# A minibinder at the surface of NosL

The target was the nitrous oxide reductase accessory protein NosL from Nitrospiraceae.

Target sequence: MNGCSRDRGHPVQAVELTRKHACAVCGMILVDFPGAKGQIHYTNGKYDVFCGTMDMFSYYFQPDTPKNISAIFTNDMGSAQWRTLWIDAKNAYYVYDEKKSGAMGDPFMPFLKEEKAMNFTGLYGGEILSFDNITPDMLKPFQELNPHIKRKK

Starting binder: QNYPYAPQYGFMFMNLAEEVEEYLKENAGSLSEEDFEDLEELEELMEDFMDAFERYLKGEESDRTLDDLYDRMIEILERIKNR

In silico complex, binder last:
């Protein structure tokens, strides 16, 4: 150790979601909706939570979103316990389906393991993307059809 | 007609069924009477989920019903595994 005793070596951890949490994009109580969730944590210890990966990416790509991000989490849809299983969103595999039927649910369905993502695409179609391959333009068709369109004031 | 979570619910159920099957293969010789009672309840819920999923695909069931059944199945599976 180099004698810097005040450094906090604890990794940022995902928080348990409850009915007290509301989506940063649509304002709805996010645990009431199916599908993988999102969390963006900031270096000041604050965080935002999201109903799904589409809302998370929509927020992430906004030009005035804070740049001091310490961690991004989503769920592993390849696990039976996905509701409580948080994974590093930047290292997840995303099944993307540009067809409208995929657009109404989780258009970027996250998986920890590529094998599980491949199993999903073998059954239901879509393509596998990395976090870095997702672009703002890919969100536009889904934003027009998203059932989580902000309706609250 | 538009049931956007249908592939997700199908895949979730498959993952749960696979986990149950794998647990039984690894632990069949050590299951208690209480474990068998829980497995019977789990099987009933799995049948209920499949029936509800079929209705969901016809627009005759809500996604909340599917979520509630799934959560109950996970609670039982976790109870067995943590005993």

All structures were computed, and effects on binding were inferred from those models rather than measured.

## Around the target's A80 and Q81

In round 1, E19→L + R64→Y + L77→G sharply lowered predicted affinity. The binder's E19 had hydrogen-bonded to the target's Q81, which leucine's side chain cannot do, while L77 had only grazed Q81 and R64 had no regular partner. Glycine may also have weakened helix 3, but the complex could not be modelled reliably, so the cause stayed open.

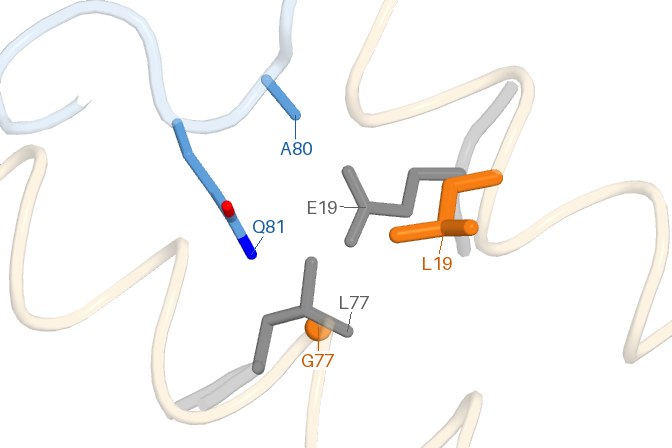
E19→L and L77→G near the target's A80 and Q81, with old side chains in gray, new ones in orange and target residues in blue. Dashes in these pictures mark polar contacts in a single prediction; only those that persist from model to model count as bonds in the text.

Round 2 tried M12→F + L16→R + D63→Q, and predicted affinity fell steeply. M12 had rested against the target's M77 and W82, L16 had brushed A80, and D63 had touched P34. A rigid ring might fit poorly where flexible methionine had been, though no dependable binding geometry emerged to show it.

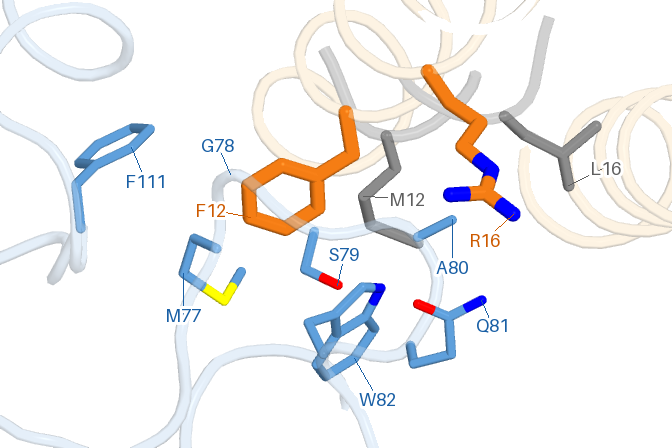
M12→F and L16→R beside the target's M77–W82 stretch and F111.

With E19→D in round 3, predicted affinity held steady. The shorter acid scarcely reached the target's A80 and Q81 and lost the hydrogen bond to Q81, suggesting that this bond was dispensable. The starting sequence remained the working design.

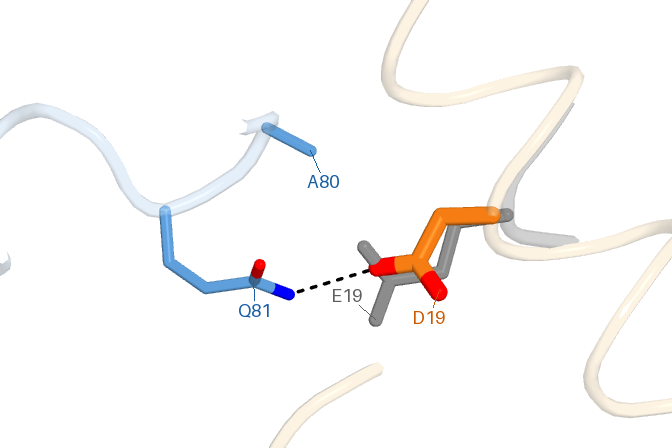
E19→D next to the target's A80 and Q81.

## Helix 1 and the hydrophobic face

Round 4 introduced Q8→M, and predicted affinity rose. Glutamine had lain against the target's M77 and M109; methionine kept these contacts and also reached G35. Exchanging a polar amide for a flexible, nonpolar chain of similar length probably suited those greasy neighbours. M8 entered the working design.

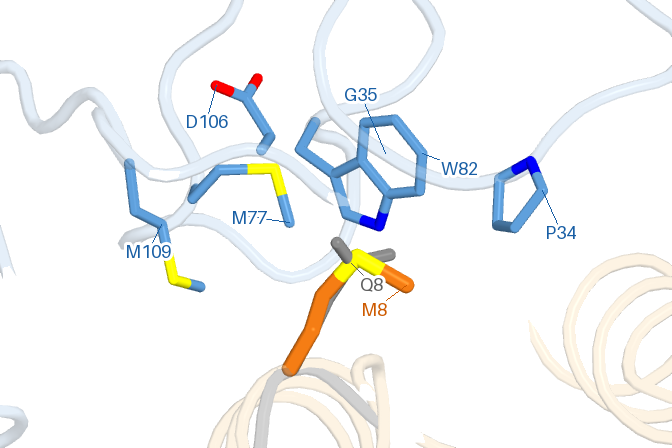
Q8→M among the target's P34, G35, M77, W82, D106 and M109.

M8→V + F11→W + E78→Y, in round 5, brought a large fall in predicted affinity. The short, branched valine met the target's M104 instead of G35, M77 and M109. Tryptophan kept phenylalanine's contacts with the target's F111, N119, F120, L123 and Y124 and added a hydrogen bond to the M77 backbone, while Y78 leaned on Q81 without E78's hydrogen bond. The binder's P7, M12 and N15 also lost contacts, suggesting that helix 1 sat less well, though no single mutation could be blamed.

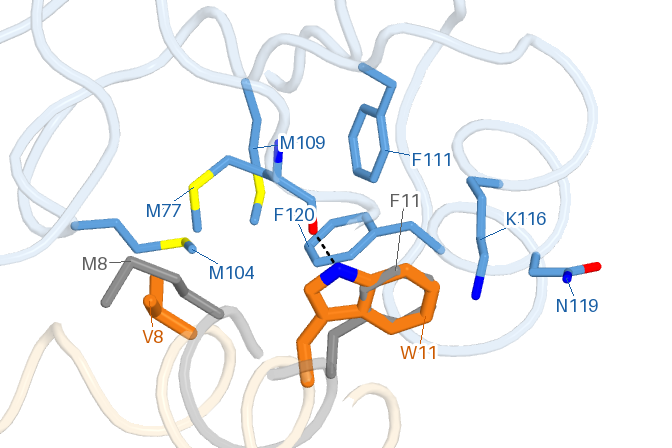
F11→W and M8→V facing the target's M77, M104, M109, F111 and F120.

Round 6, F13→Y, left predicted affinity essentially unchanged. Neither ring engaged the target consistently, so the added hydroxyl had no evident partner there.

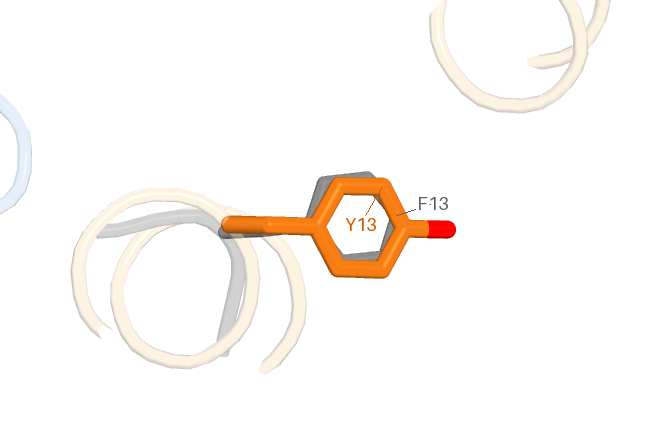
F13→Y, with no target residue close enough to draw.

## The target's P34 and A80–R83 regions

When round 7 made L77→Q, predicted affinity fell. On helix 3, leucine had hardly met the target's Q81, whereas glutamine hydrogen-bonded to it, and the binder's E19 gained contacts with A80. However, N15 lost its packing against the target's A80, as did D67 and D71 against R83. The new bonds apparently did not repay that rearrangement.

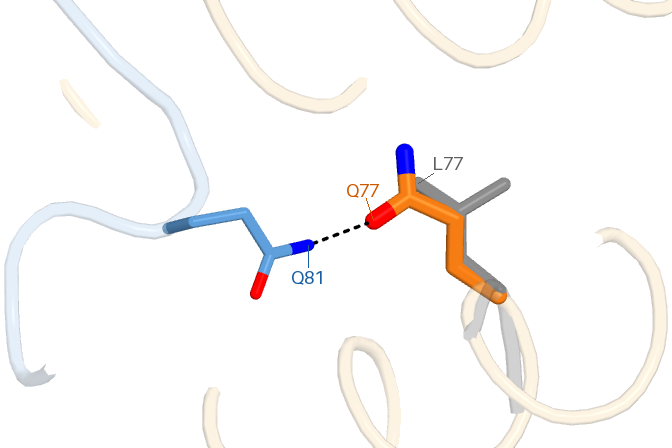
L77→Q beside the target's Q81.

Round 8 combined G10→A + F13→Y + D63→P with no appreciable change in predicted affinity. Position 10 still skimmed the target's Y124, and position 13 stayed out of contact. Proline touched the target's P34 as aspartate had, so that contact seemed not to need a charge.

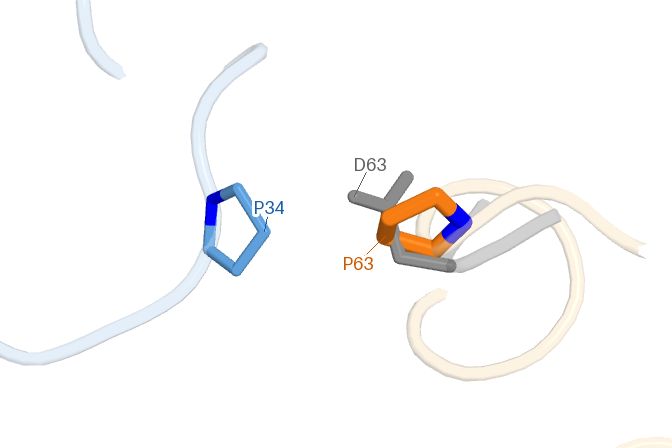
D63→P near the target's P34.

Predicted affinity dropped heavily in round 9, with Y3→N + M14→P + K25→R. N3 gained a contact with the target's P34, and position 25 remained uninvolved. Proline lost methionine's contact with the target's L123 and, lacking a backbone NH, probably distorted helix 1. Consistent with that, the binder's P7 left the target's F120 and Y124, while P4 and Y5 found new neighbours.

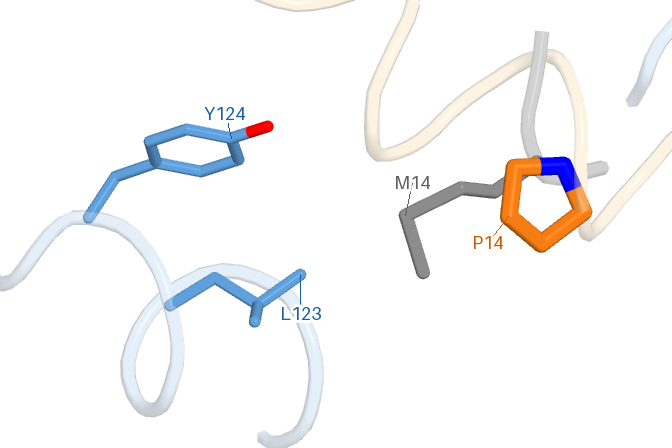
M14→P near the target's L123 and Y124.

Round 10 made only Y70→F, and predicted affinity fell a long way. Tyrosine had hydrogen-bonded to the backbone of the target's A80; phenylalanine still touched A80 but lacked the hydroxyl. Packing of the binder's M12 against M77 and of D71 against R83 also disappeared. The hydroxyl therefore seemed to anchor the binder on this target loop.

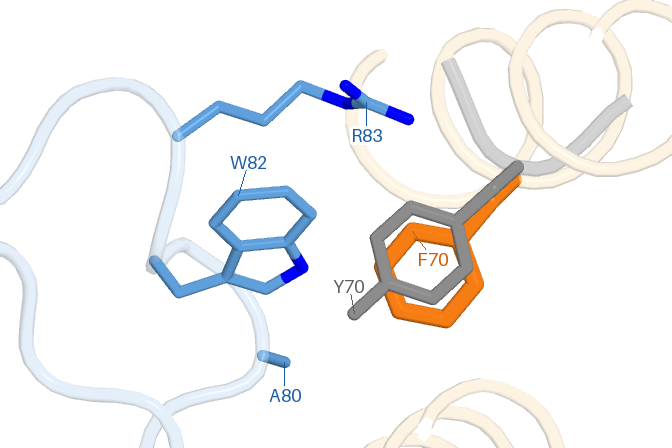
Y70→F beside the target's A80, W82 and R83.

Y9→R + E18→D + D67→P followed in round 11 and cut predicted affinity severely. Position 9 remained at the fringe of the target's P34. Shortening E18 broke its salt bridge with the target's K116, and the binder's N15 lost its hydrogen bond there too. Proline removed D67's salt bridge with the target's R83 and may have disturbed helix 3. Either site could have accounted for the fall.

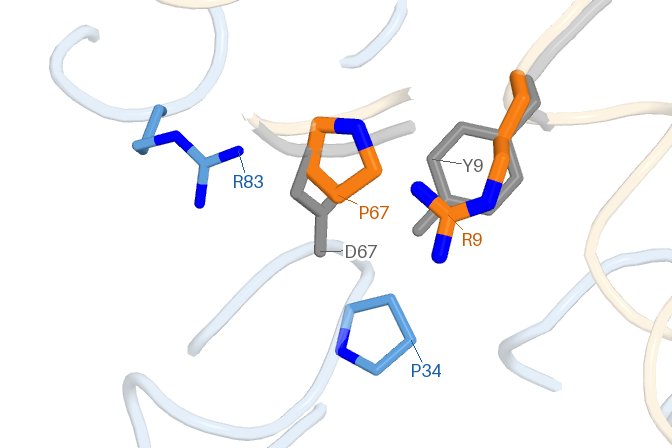
D67→P and Y9→R with the target's R83 and P34.

For Y5→E + D63→P + E78→R in round 12, predicted affinity went down. In the working design, Y5 had touched the target's P34, M104 and G105 and hydrogen-bonded to the M104 backbone; glutamate lost that bond and P34. Position 63 also let go of P34, whereas R78 kept a hydrogen bond to the target's Q81 and added T84. Since P63 had been tolerated in round 8, losing the ring at position 5 was a plausible, though unisolated, cause.

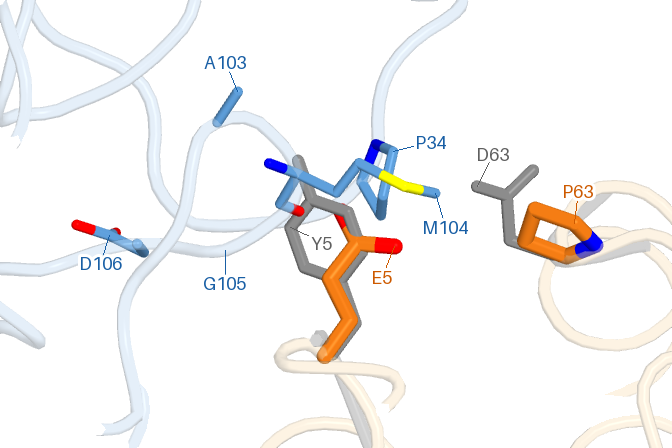
Y5→E and D63→P near the target's P34 and A103–D106 stretch.

## Beside the target's F120 and Y124

Round 13 tested G10→A alone, and predicted affinity stayed level. Alanine generally favors a helix more than glycine does, but both made only glancing contact with the target's Y124.

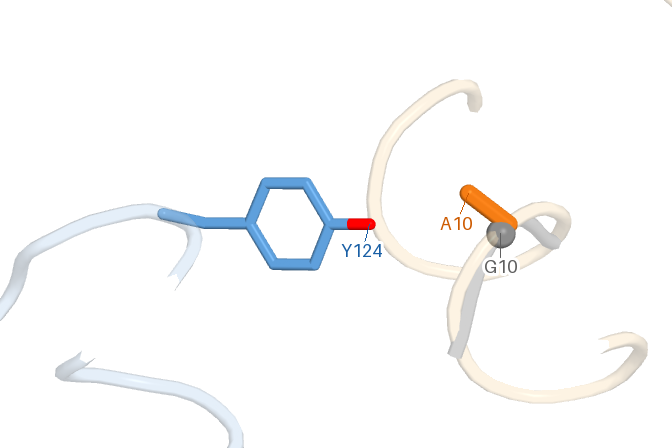
G10→A next to the target's Y124.

In round 14, P7→A + F11→N + E78→K made little difference to predicted affinity. Asparagine gave up most of phenylalanine's packing, keeping the target's F120 and adding a hydrogen bond to the M77 backbone. Alanine retained proline's contacts with F120 and Y124, and the binder's A6 and A7 formed backbone hydrogen bonds with the target's A103. K78 touched Q81 without E78's hydrogen bond, and the binder's N15 lost its bonds to G78 and K116. Gains may have offset losses; the working design was unchanged.

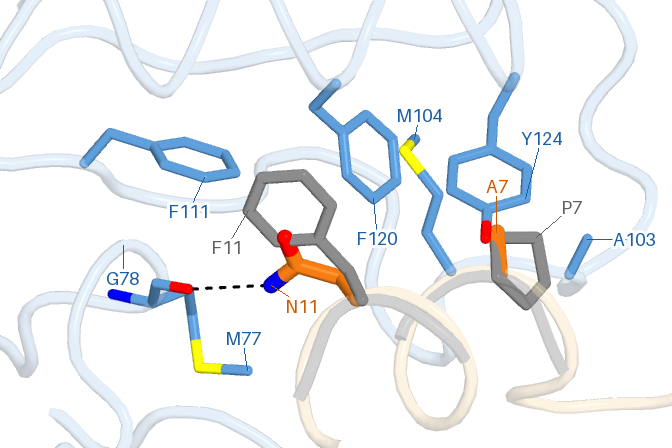
F11→N and P7→A near the target's M77, A103, F111, F120 and Y124.

Round 15 brought Y3→E + G10→A + M73→A, and predicted affinity increased. Positions 3 and 73 made no lasting target contact before or after, and A10 still only skirted the target's Y124, so the contacts did not explain the rise. Because G10→A alone had been neutral, the benefit probably involved the other mutations or the combination. All three were carried into the working design.

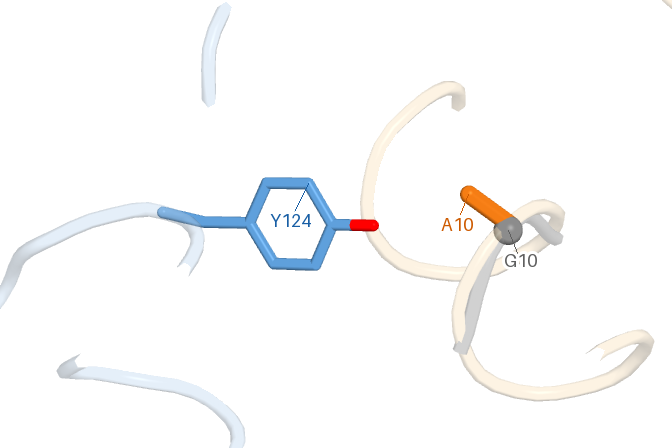
G10→A beside the target's Y124.

## The binder's periphery

E44→D, in round 16, had no clear effect on predicted affinity. This helix 2 position kept its negative charge and had no persistent target contact with either side chain.

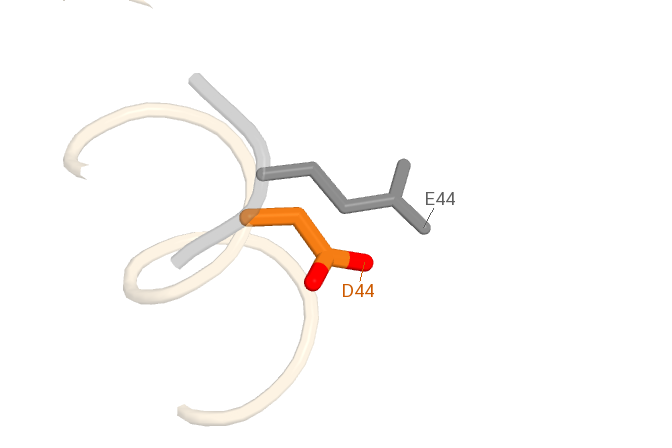
E44→D, with no target residue within drawing range.

Round 17 tried N2→H + Y23→F + E43→R, and predicted affinity was much the same. None of these binder positions engaged the target steadily in either form, which probably explained why even a charge reversal was tolerated.

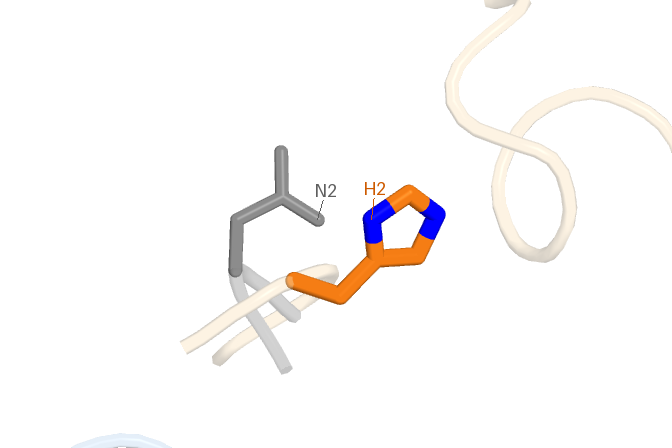
N2→H, with no target residue near enough to show.

## The complex as a whole

The best design was that of round 15, carrying Y3→E + Q8→M + G10→A + M73→A. Its interface was modelled with confidence, and its predicted affinity was far above that of the starting binder.

Final binder: QNEPYAPMYAFMFMNLAEEVEEYLKENAGSLSEEDFEDLEELEELMEDFMDAFERYLKGEESDRTLDDLYDRAIEILERIKNR

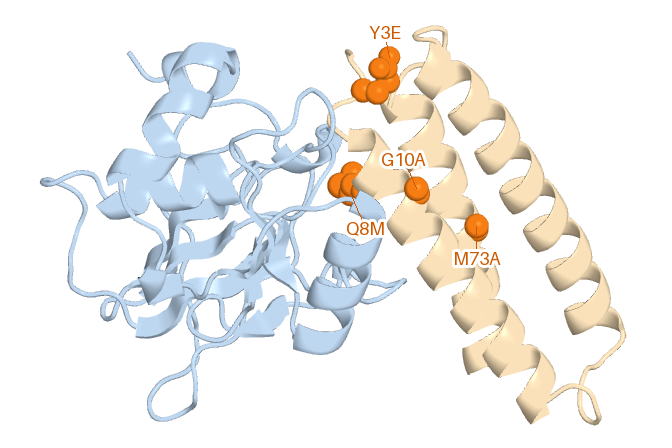
The final complex, with the target in pale blue, the binder in pale orange and side chains that differ from the start as orange spheres.

The predictions favored a largely nonpolar face on helix 1, supported by well-placed polar groups. The clearest evidence was for methionine at binder position 8, against the target's M77 and M109, and tyrosine at 70, bonding to the target's A80 backbone. The binder's Y5, P7, F11, M12 and M14 supplied further packing, although positions 7 and 11 accepted alanine and asparagine in a variant with new backbone bonds.

The best model also kept the binder's N15 against the target's M77–G78 backbone, with E18 paired to the target's K116 and D67 and D71 to R83; none was tested alone. Binder positions 10, 13, 19 and 44 tolerated conservative changes.

The predictions argued against removing the Y70 hydroxyl or placing glutamine at 77. Less directly, they disfavored proline at 14 or 67, valine at 8 and shortening the acid at 18. A new hydrogen bond was not enough to raise predicted affinity when existing packing was lost along with it.